Shaping a nanobody to a transposase helix-turn-helix domain

A binder for this site has to satisfy two kinds of chemistry at once. The target, a helix-turn-helix domain-containing transposase protein from Clupeocephala, presents helices where greasy side chains lie among charged ones, next to loops with exposed backbone and polar groups. Covering the first without leaving the second short of hydrogen bonds is the problem. All structures and binding effects here are computed estimates, untested by experiment.

Target sequence: MTLDEFETLLGRVEPLITRQDTKMRRAITARESLSLTLRFLATGETYKSLSFQYRIGATTVSDIVKHTCAALHQVLKDDFLKVRNP

Starting nanobody: EVQLLESGGGLVQAGDSLRLSCAASGRISDDYGMGWFRQAPGKEREFVAAIDLRLDVTYYADSVKGRFTISRDNAKNTVYLQMNSLKPEDTAIYYCAAARRWDFFLRNSEEGYDYWGQGTQVTVSS

Predicted starting complex, target first:
């Protein structure tokens, strides 16, 4: 995935994850959430391995992957509907 | 403006089930999140469960995972908390909360929620 493709995807996914950046002070960002989730999907790494890589708890990784996958599914569903309805 | 009204609380025995309802008056859109919190006597209010209404994704406190289920009706105006295998430790006032715009990172924090109900008492006897 190119940097431009990642940035486009991030712009579509971010509104489904967060409403305000400042409320998460030292929390993982929407960008990092997408990066972590794409890595999980591409490699099949364990939640514990991702926990180490991103320096967050394994249960938080699980929640991030679940939420971000749901957001990705919504974005892809919207694209599919647009293509099939022209 | 949204107002929340909880119902379904009561006195039950350990091992019983209860279903709490939270009815929203006013407009709830898909970008809202809803949650349940509880406060036992002498303790701080704690997170129980949340649902992202846009993505239909749910989250639970570890102490209730596998026993409690948050869900919603088709009209998205009512959220439920199905509480199974109740324990005396579940005794608390249960509050419904709504977040005007969902923020995943605040899913389990009081500050992530803009509207609160008055609460409904759940008492679990041994």
């Amino acid at each position: 995935m190119t940097l431009d493709e990642f940035e486009t995807l991030l712009g579509r996914v971010e509104p489904l994850i967060t409403r305000q950046d400042t409320k998460m002070r030292r929390a993982i960002t929407a960008r990092e959430s997408l990066s972590l989730t794409l890595r999980f999907l591409a490699t099949g790494e364990t939640y514990k391995s991702l926990s180490f890589q991103y320096r967050i708890g394994a249960t938080t990784v699980s929640d991030i992957v679940k939420h971000t996958c749901a957001a990705l599914h919504q974005v892809l569903k919207d694209d599919f509907l647009k293509v099939r309805n022209p | 403006e949204v107002q929340l009204l909880e119902s379904g609380g009561g006195l039950v025995q350990a091992g019983d089930s209860l279903r709490l309802s939270c009815a929203a008056s006013g407009r709830i859109s898909d970008d809202y999140g809803m949650g349940w919190f509880r406060q036992a006597p002498g303790k701080e209010r704690e997170f129980v469960a949340a649902i992202d209404l846009r993505l239909d994704v749910t989250y639970y406190a570890d102490s209730v995972k596998g026993r409690f289920t948050i869900s919603r009706d088709n009209a998205k105006n009512t959220v439920y908390l199905q509480m199974n295998s109740l324990k005396p430790e579940d005794t608390a006032i249960y509050y419904c909360a709504a977040a005007r715009r969902w923020d995943f990172f605040l899913r389990n924090s009081e500050e992530g929620y803009d509207y609160w109900g008055q609460g409904t008492q759940v008492t679990v006897s041994s």

Numbering runs sequentially along each chain and follows no antibody scheme. At the start, the binder's CDR2 loop lies against the target helix running through Asp63, Lys66 and His67. Its CDR3 loop reaches the same helix and also the target's Ile17, Thr18 and Arg19. Every mutation is in the binder, and each variant is built on and compared with the reference, the best design so far.

From what the model says, Y113K likely diminishes binding. The binder's Tyr113, in CDR3, has no steady contact with the target, yet with lysine there the complex cannot be placed reliably. No lost contact explains this, though the ring may help support the loop.

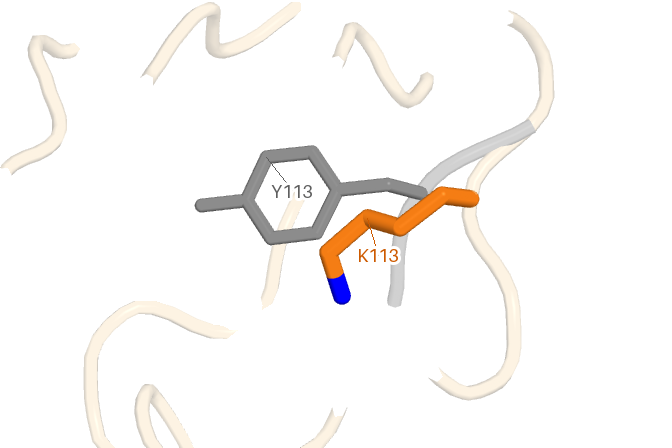
Y113K laid onto the reference pose, with the old side chain gray and the new one orange; target residues, blue in these close-ups, are too distant to appear. In every panel, a dashed line is a polar contact in that particular model; a bond that most other predictions lack is treated as absent in the text.

The D52T+W102E+F105Y change decreases predicted affinity, and the binding mode becomes uncertain. In the reference, the binder's Asp52 and Trp102 both lean on the target's His67, while Phe105 covers target residues Ile17, Thr18, Ile28 and Thr29. Trading a large ring for a carboxylate beside His67 could be costly, but the three mutations cannot be judged separately.

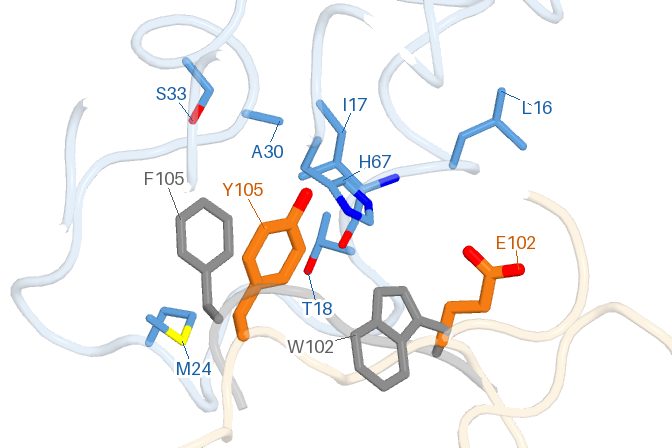
F105Y and W102E laid onto the reference pose, near target residues including Ile17, Thr18, Ser33 and His67.

As a result of Y113N, predicted affinity falls, again without a dependable pose. Both a charged and a neutral polar replacement fare worse than tyrosine, which strengthens the inference that this ring serves the binder's own structure.

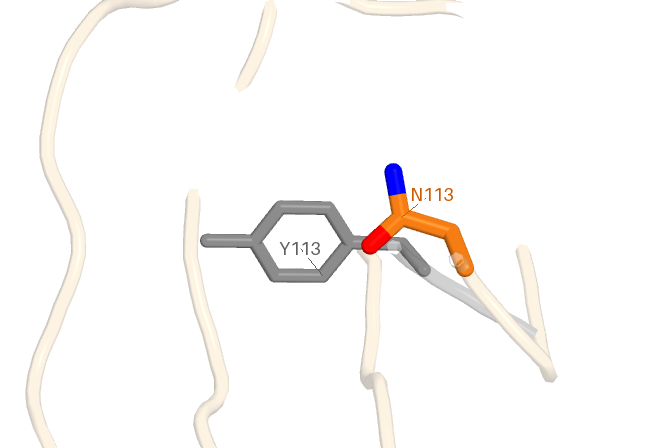
Y113N laid onto the reference pose, with no target residue near enough to draw.

The computed effect of Y59L on binding is favorable. The binder's Tyr59, in CDR2, lies against the target's Asp63, Lys66 and His67 and hydrogen-bonds to the histidine. Leucine keeps only the Asp63 contact, but its neighbors compensate: Asp52 gains a hydrogen bond to His67, Val57 settles against that ring, and Thr58 adds a hydrogen bond to Lys66. The binder's Arg54 loses touch with target Leu16, and Phe104 loses its packing with Ile17. Removing the tyrosine may let CDR2 seat better as a whole. Y59L joins the reference.

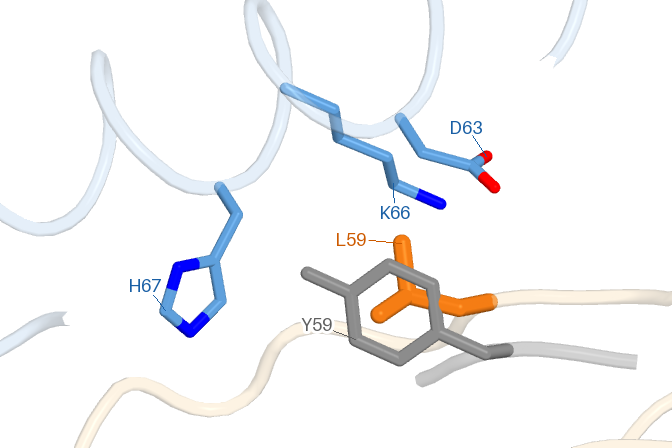
Y59L beside the target's Asp63, Lys66 and His67.

According to the model, F104P likely diminishes binding sharply, leaving no trustworthy pose. The binder's Phe104, in CDR3, ties two parts of the site together: its backbone hydrogen-bonds to that of target Ile17, while its ring rests on Asp63, Ile64 and His67. Proline removes the ring, lacks an amide hydrogen and restricts the backbone, so it could upset both roles.

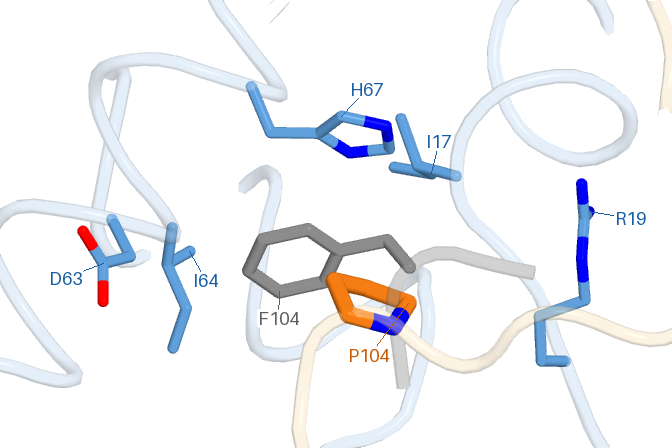
F104P with the target's Ile17, Arg19, Asp63, Ile64 and His67.

Within the binder, T58P+W102N+F104Y greatly decreases predicted affinity, and no clear complex emerges. The mutations put at risk Thr58's hydrogen bonds to target Lys66, Trp102's cover of His67, and Phe104's fit against Ile64, where a hydroxyl might find no partner. Any of these could account for the loss.

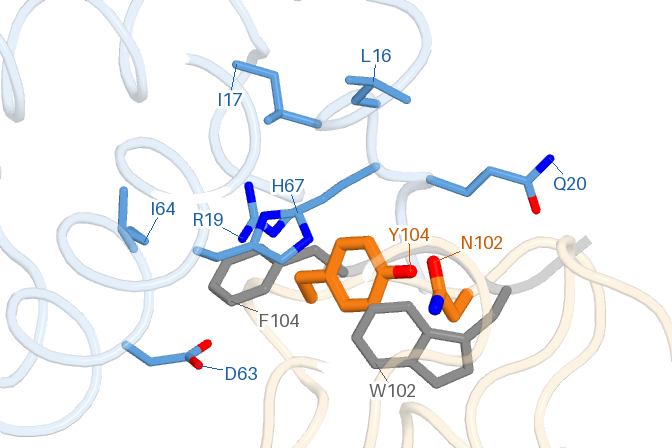
F104Y and W102N among target residues including Ile17, Arg19, Ile64 and His67.

With F104M+R107A+S109D, modeled affinity drops steeply and the pose is unresolved. Methionine replaces the flat ring at binder position 104 with a flexible chain, and alanine cannot make Arg107's salt bridge to target Asp63. Ser109 has no steady target contact. The first two mutations are the likelier causes, but neither is isolated.

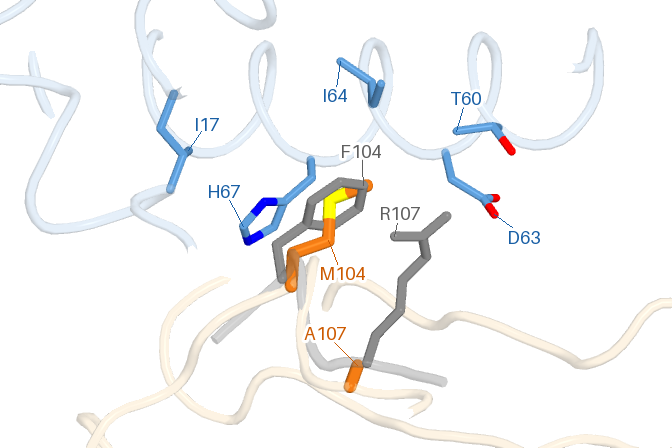
F104M and R107A near the target's Ile17, Thr60, Asp63, Ile64 and His67.

The predicted effect of R101K is about neutral. The binder's Arg101, in CDR3, lies against target Arg19 and hydrogen-bonds through its backbone to Gln20, whereas lysine only grazes Arg19 and Asp21. Elsewhere, the binder gains contacts with target Leu16 and Met24 and loses others with Gln20, Thr29 and Ala30. These shifts seem to cancel, and the reference keeps arginine.

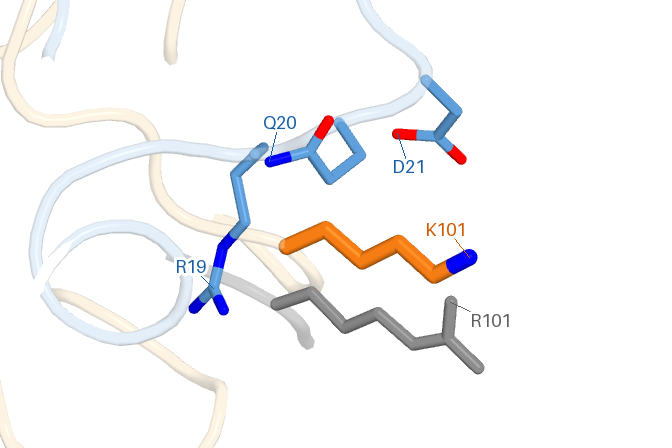
R101K beside the target's Arg19, Gln20 and Asp21.

The model suggests that D103S weakens binding. The binder's Asp103, in CDR3, hydrogen-bonds to target Thr18 and the backbone of Arg19 and Gln20, and forms a salt bridge with Arg26. Serine merely brushes Ile17, Arg19 and Thr22. A carboxylate can accept hydrogen bonds from several directions while pairing with a positive charge, and a short, neutral hydroxyl seems a poor substitute.

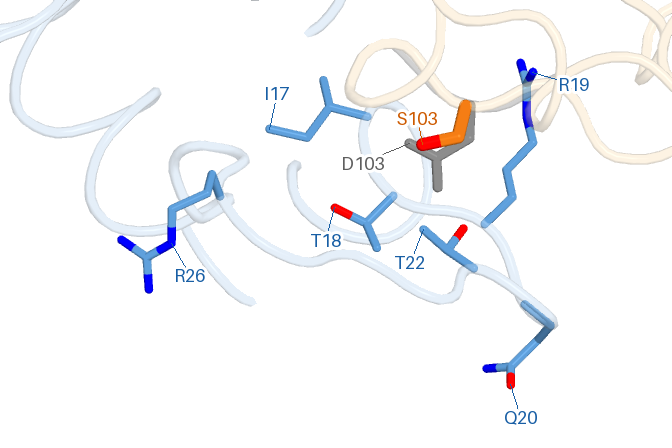
D103S with target residues including Thr18, Arg19, Gln20 and Arg26.

The R54G change greatly decreases expected affinity, with no convincing pose. In the reference, the binder's Arg54, in CDR2, rests against target Arg19. That contact alone hardly explains so large a loss, so glycine may also make the loop too flexible.

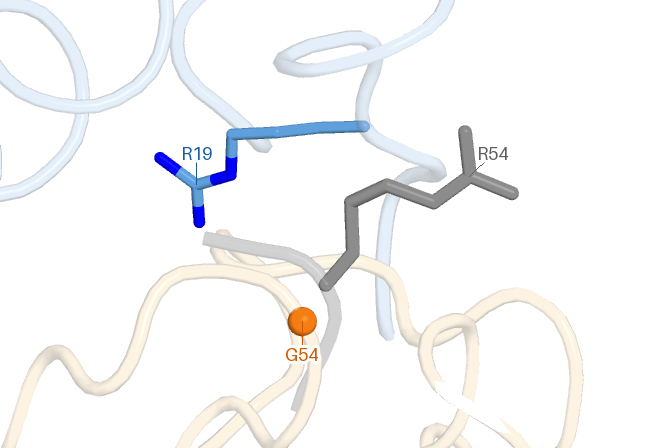
R54G next to the target's Arg19.

As a result of W102F, predicted affinity increases. Phenylalanine preserves the binder's aromatic contact with target His67, although this position's backbone hydrogen bond to Arg19 disappears. Nearby, the binder's Asp103 gains contact with target Arg19, Phe105 with Ser33, and Leu106 with Met24. A salt bridge from binder Asp52 to Arg19 is lost, as are hydrogen bonds from Arg101 and Asp103 to Gln20. The smaller ring may let CDR3 settle more closely, outweighing those polar losses. The reference now carries Y59L+W102F.

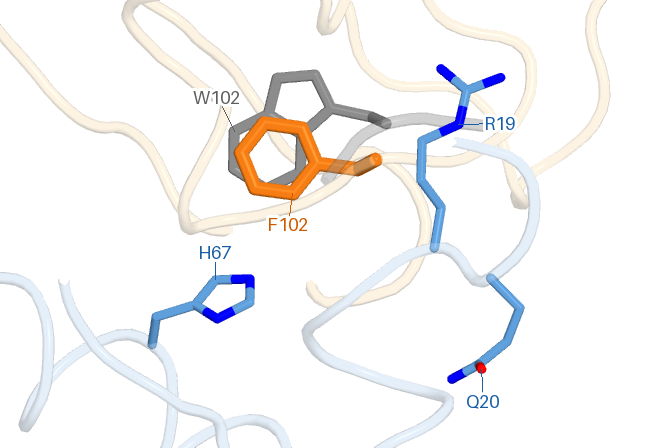
W102F with the target's Arg19, Gln20 and His67.

The computed effect of L55W is strongly detrimental. The binder's Leu55, in CDR2, covers the target's His67, Ala70, Ala71 and Gln74, a helical patch whose small alanines leave room for a hydrophobic partner. With tryptophan, the model cannot settle on a pose. The larger ring apparently is not accommodated in this reference, though the contacts do not show why.

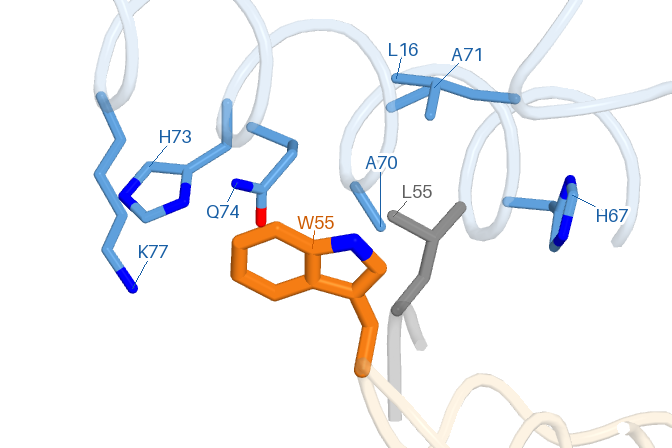
L55W laid onto the reference pose, near target residues including His67, Ala70, Ala71 and Gln74.

From what the model says, D103A likely diminishes binding severely. Alanine gives up the binder's hydrogen bond to the backbone of target Arg19 and the salt bridge to Arg26, retaining only a faint contact with Gln20. The pose shifts: binder Arg107 pairs with target Asp63 in place of Lys65, Thr58 loses a hydrogen bond to Lys66, and Asp62 leaves Thr59. Together with the serine result, this suggests that the carboxylate anchors the binder on the target loop.

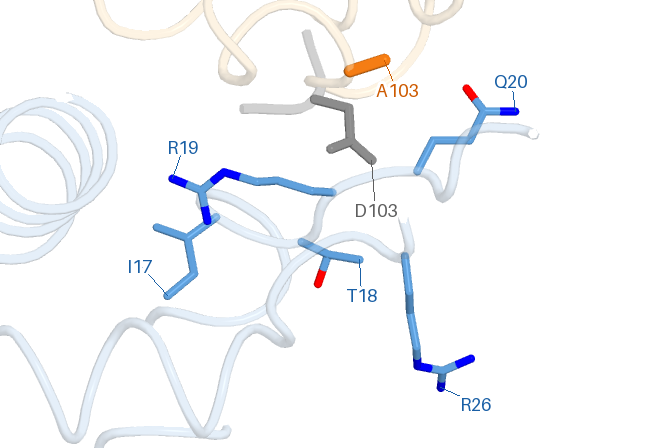
D103A with the target's Ile17, Thr18, Arg19, Gln20 and Arg26.

Within the binder, L55W+V57L+D114Q greatly decreases modeled affinity and leaves the pose undetermined. Leucine enlarges Val57 where it meets target Lys66 and His67, and glutamine removes the charge behind Asp114's salt bridge to target Arg19. Because L55W alone does similar damage in this reference, the variant says little about the other two mutations.

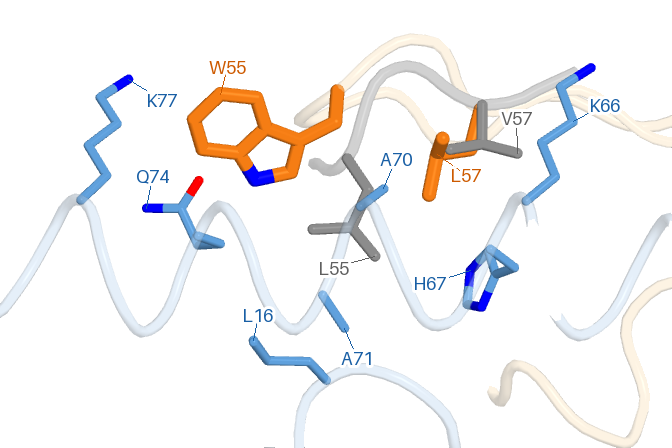
L55W and V57L laid onto the reference pose, near target residues including Lys66, His67, Ala70 and Gln74.

As a result of F104D, expected affinity plunges, and no reliable complex forms in the model. Aspartate replaces the binder's ring with a negative charge next to the target's hydrophobic Ile64 and acidic Asp63. Lost packing, a buried charge and repulsion could all contribute.

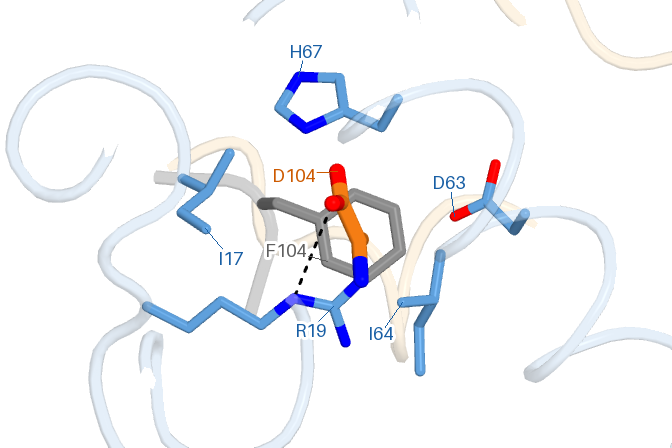
F104D with the target's Ile17, Arg19, Asp63, Ile64 and His67.

The predicted effect of L55W+L59F+F105Y is favorable. The binder's Trp55 covers the same target patch as leucine, from His67 to Gln74. Phe59 keeps the Asp63 contact and reaches His67, without the original tyrosine's hydroxyl. Tyr105 retains most of phenylalanine's packing and adds hydrogen bonds to target Ser33 and the backbone of Thr29 and Ala30. Binder Arg54 also bonds to the backbone of target Leu16, and Arg107 replaces Lys65 as Asp63's partner, while Thr58 loses a hydrogen bond to Lys66 and Asp62 leaves Thr59.

The new hydroxyl is an appealing explanation, but no variant isolates it, and F105Y also appears in an earlier losing combination. L55W is harmful alone, so its effect seems to depend on its companions. All three mutations are carried forward.

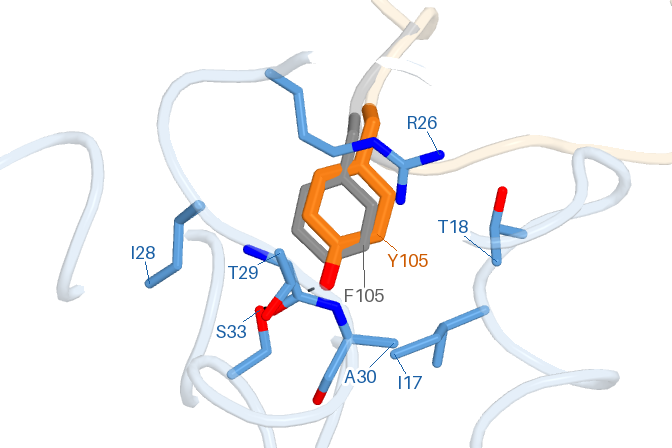
F105Y among target residues including Ile17, Ile28, Thr29, Ala30 and Ser33.

This variant is the best overall. It differs from the start by L55W+Y59F+W102F+F105Y and is predicted to bind far better, with a confidently modeled interface.

Final nanobody: EVQLLESGGGLVQAGDSLRLSCAASGRISDDYGMGWFRQAPGKEREFVAAIDLRWDVTFYADSVKGRFTISRDNAKNTVYLQMNSLKPEDTAIYYCAAARRFDFYLRNSEEGYDYWGQGTQVTVSS

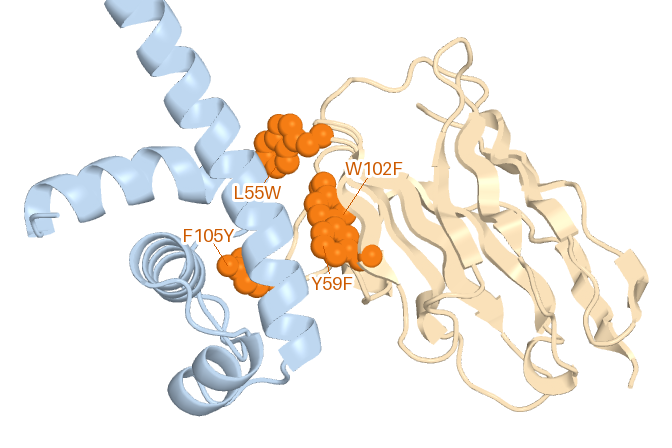
The final complex, with the target pale blue, the binder pale orange, and side chains that differ from the start as orange spheres.

The predictions favor a binder that surrounds the target's His67 with mostly hydrophobic side chains while anchoring the neighboring loop with polar ones. In CDR3, they favor phenylalanine at 102 against His67, aspartate at 103 for Thr18 and the Arg19 backbone, and phenylalanine at 104 over Ile64, with its backbone free to bond to Ile17. In CDR2, leucine or phenylalanine suits position 59, and Asp52 supplies a hydrogen bond to His67. Trp55 over the target's alanines and Tyr105 toward Ser33 are supported only as a set with Phe59. The best model also pairs binder Arg107 with target Asp63 and binder Asp114 with target Arg19, though neither is tested alone.

The predictions argue against serine or alanine at binder position 103, proline or aspartate at 104, glycine at 54, tryptophan at 55 as a lone change, and lysine or asparagine in place of Tyr113, even though it makes no steady contact with the target.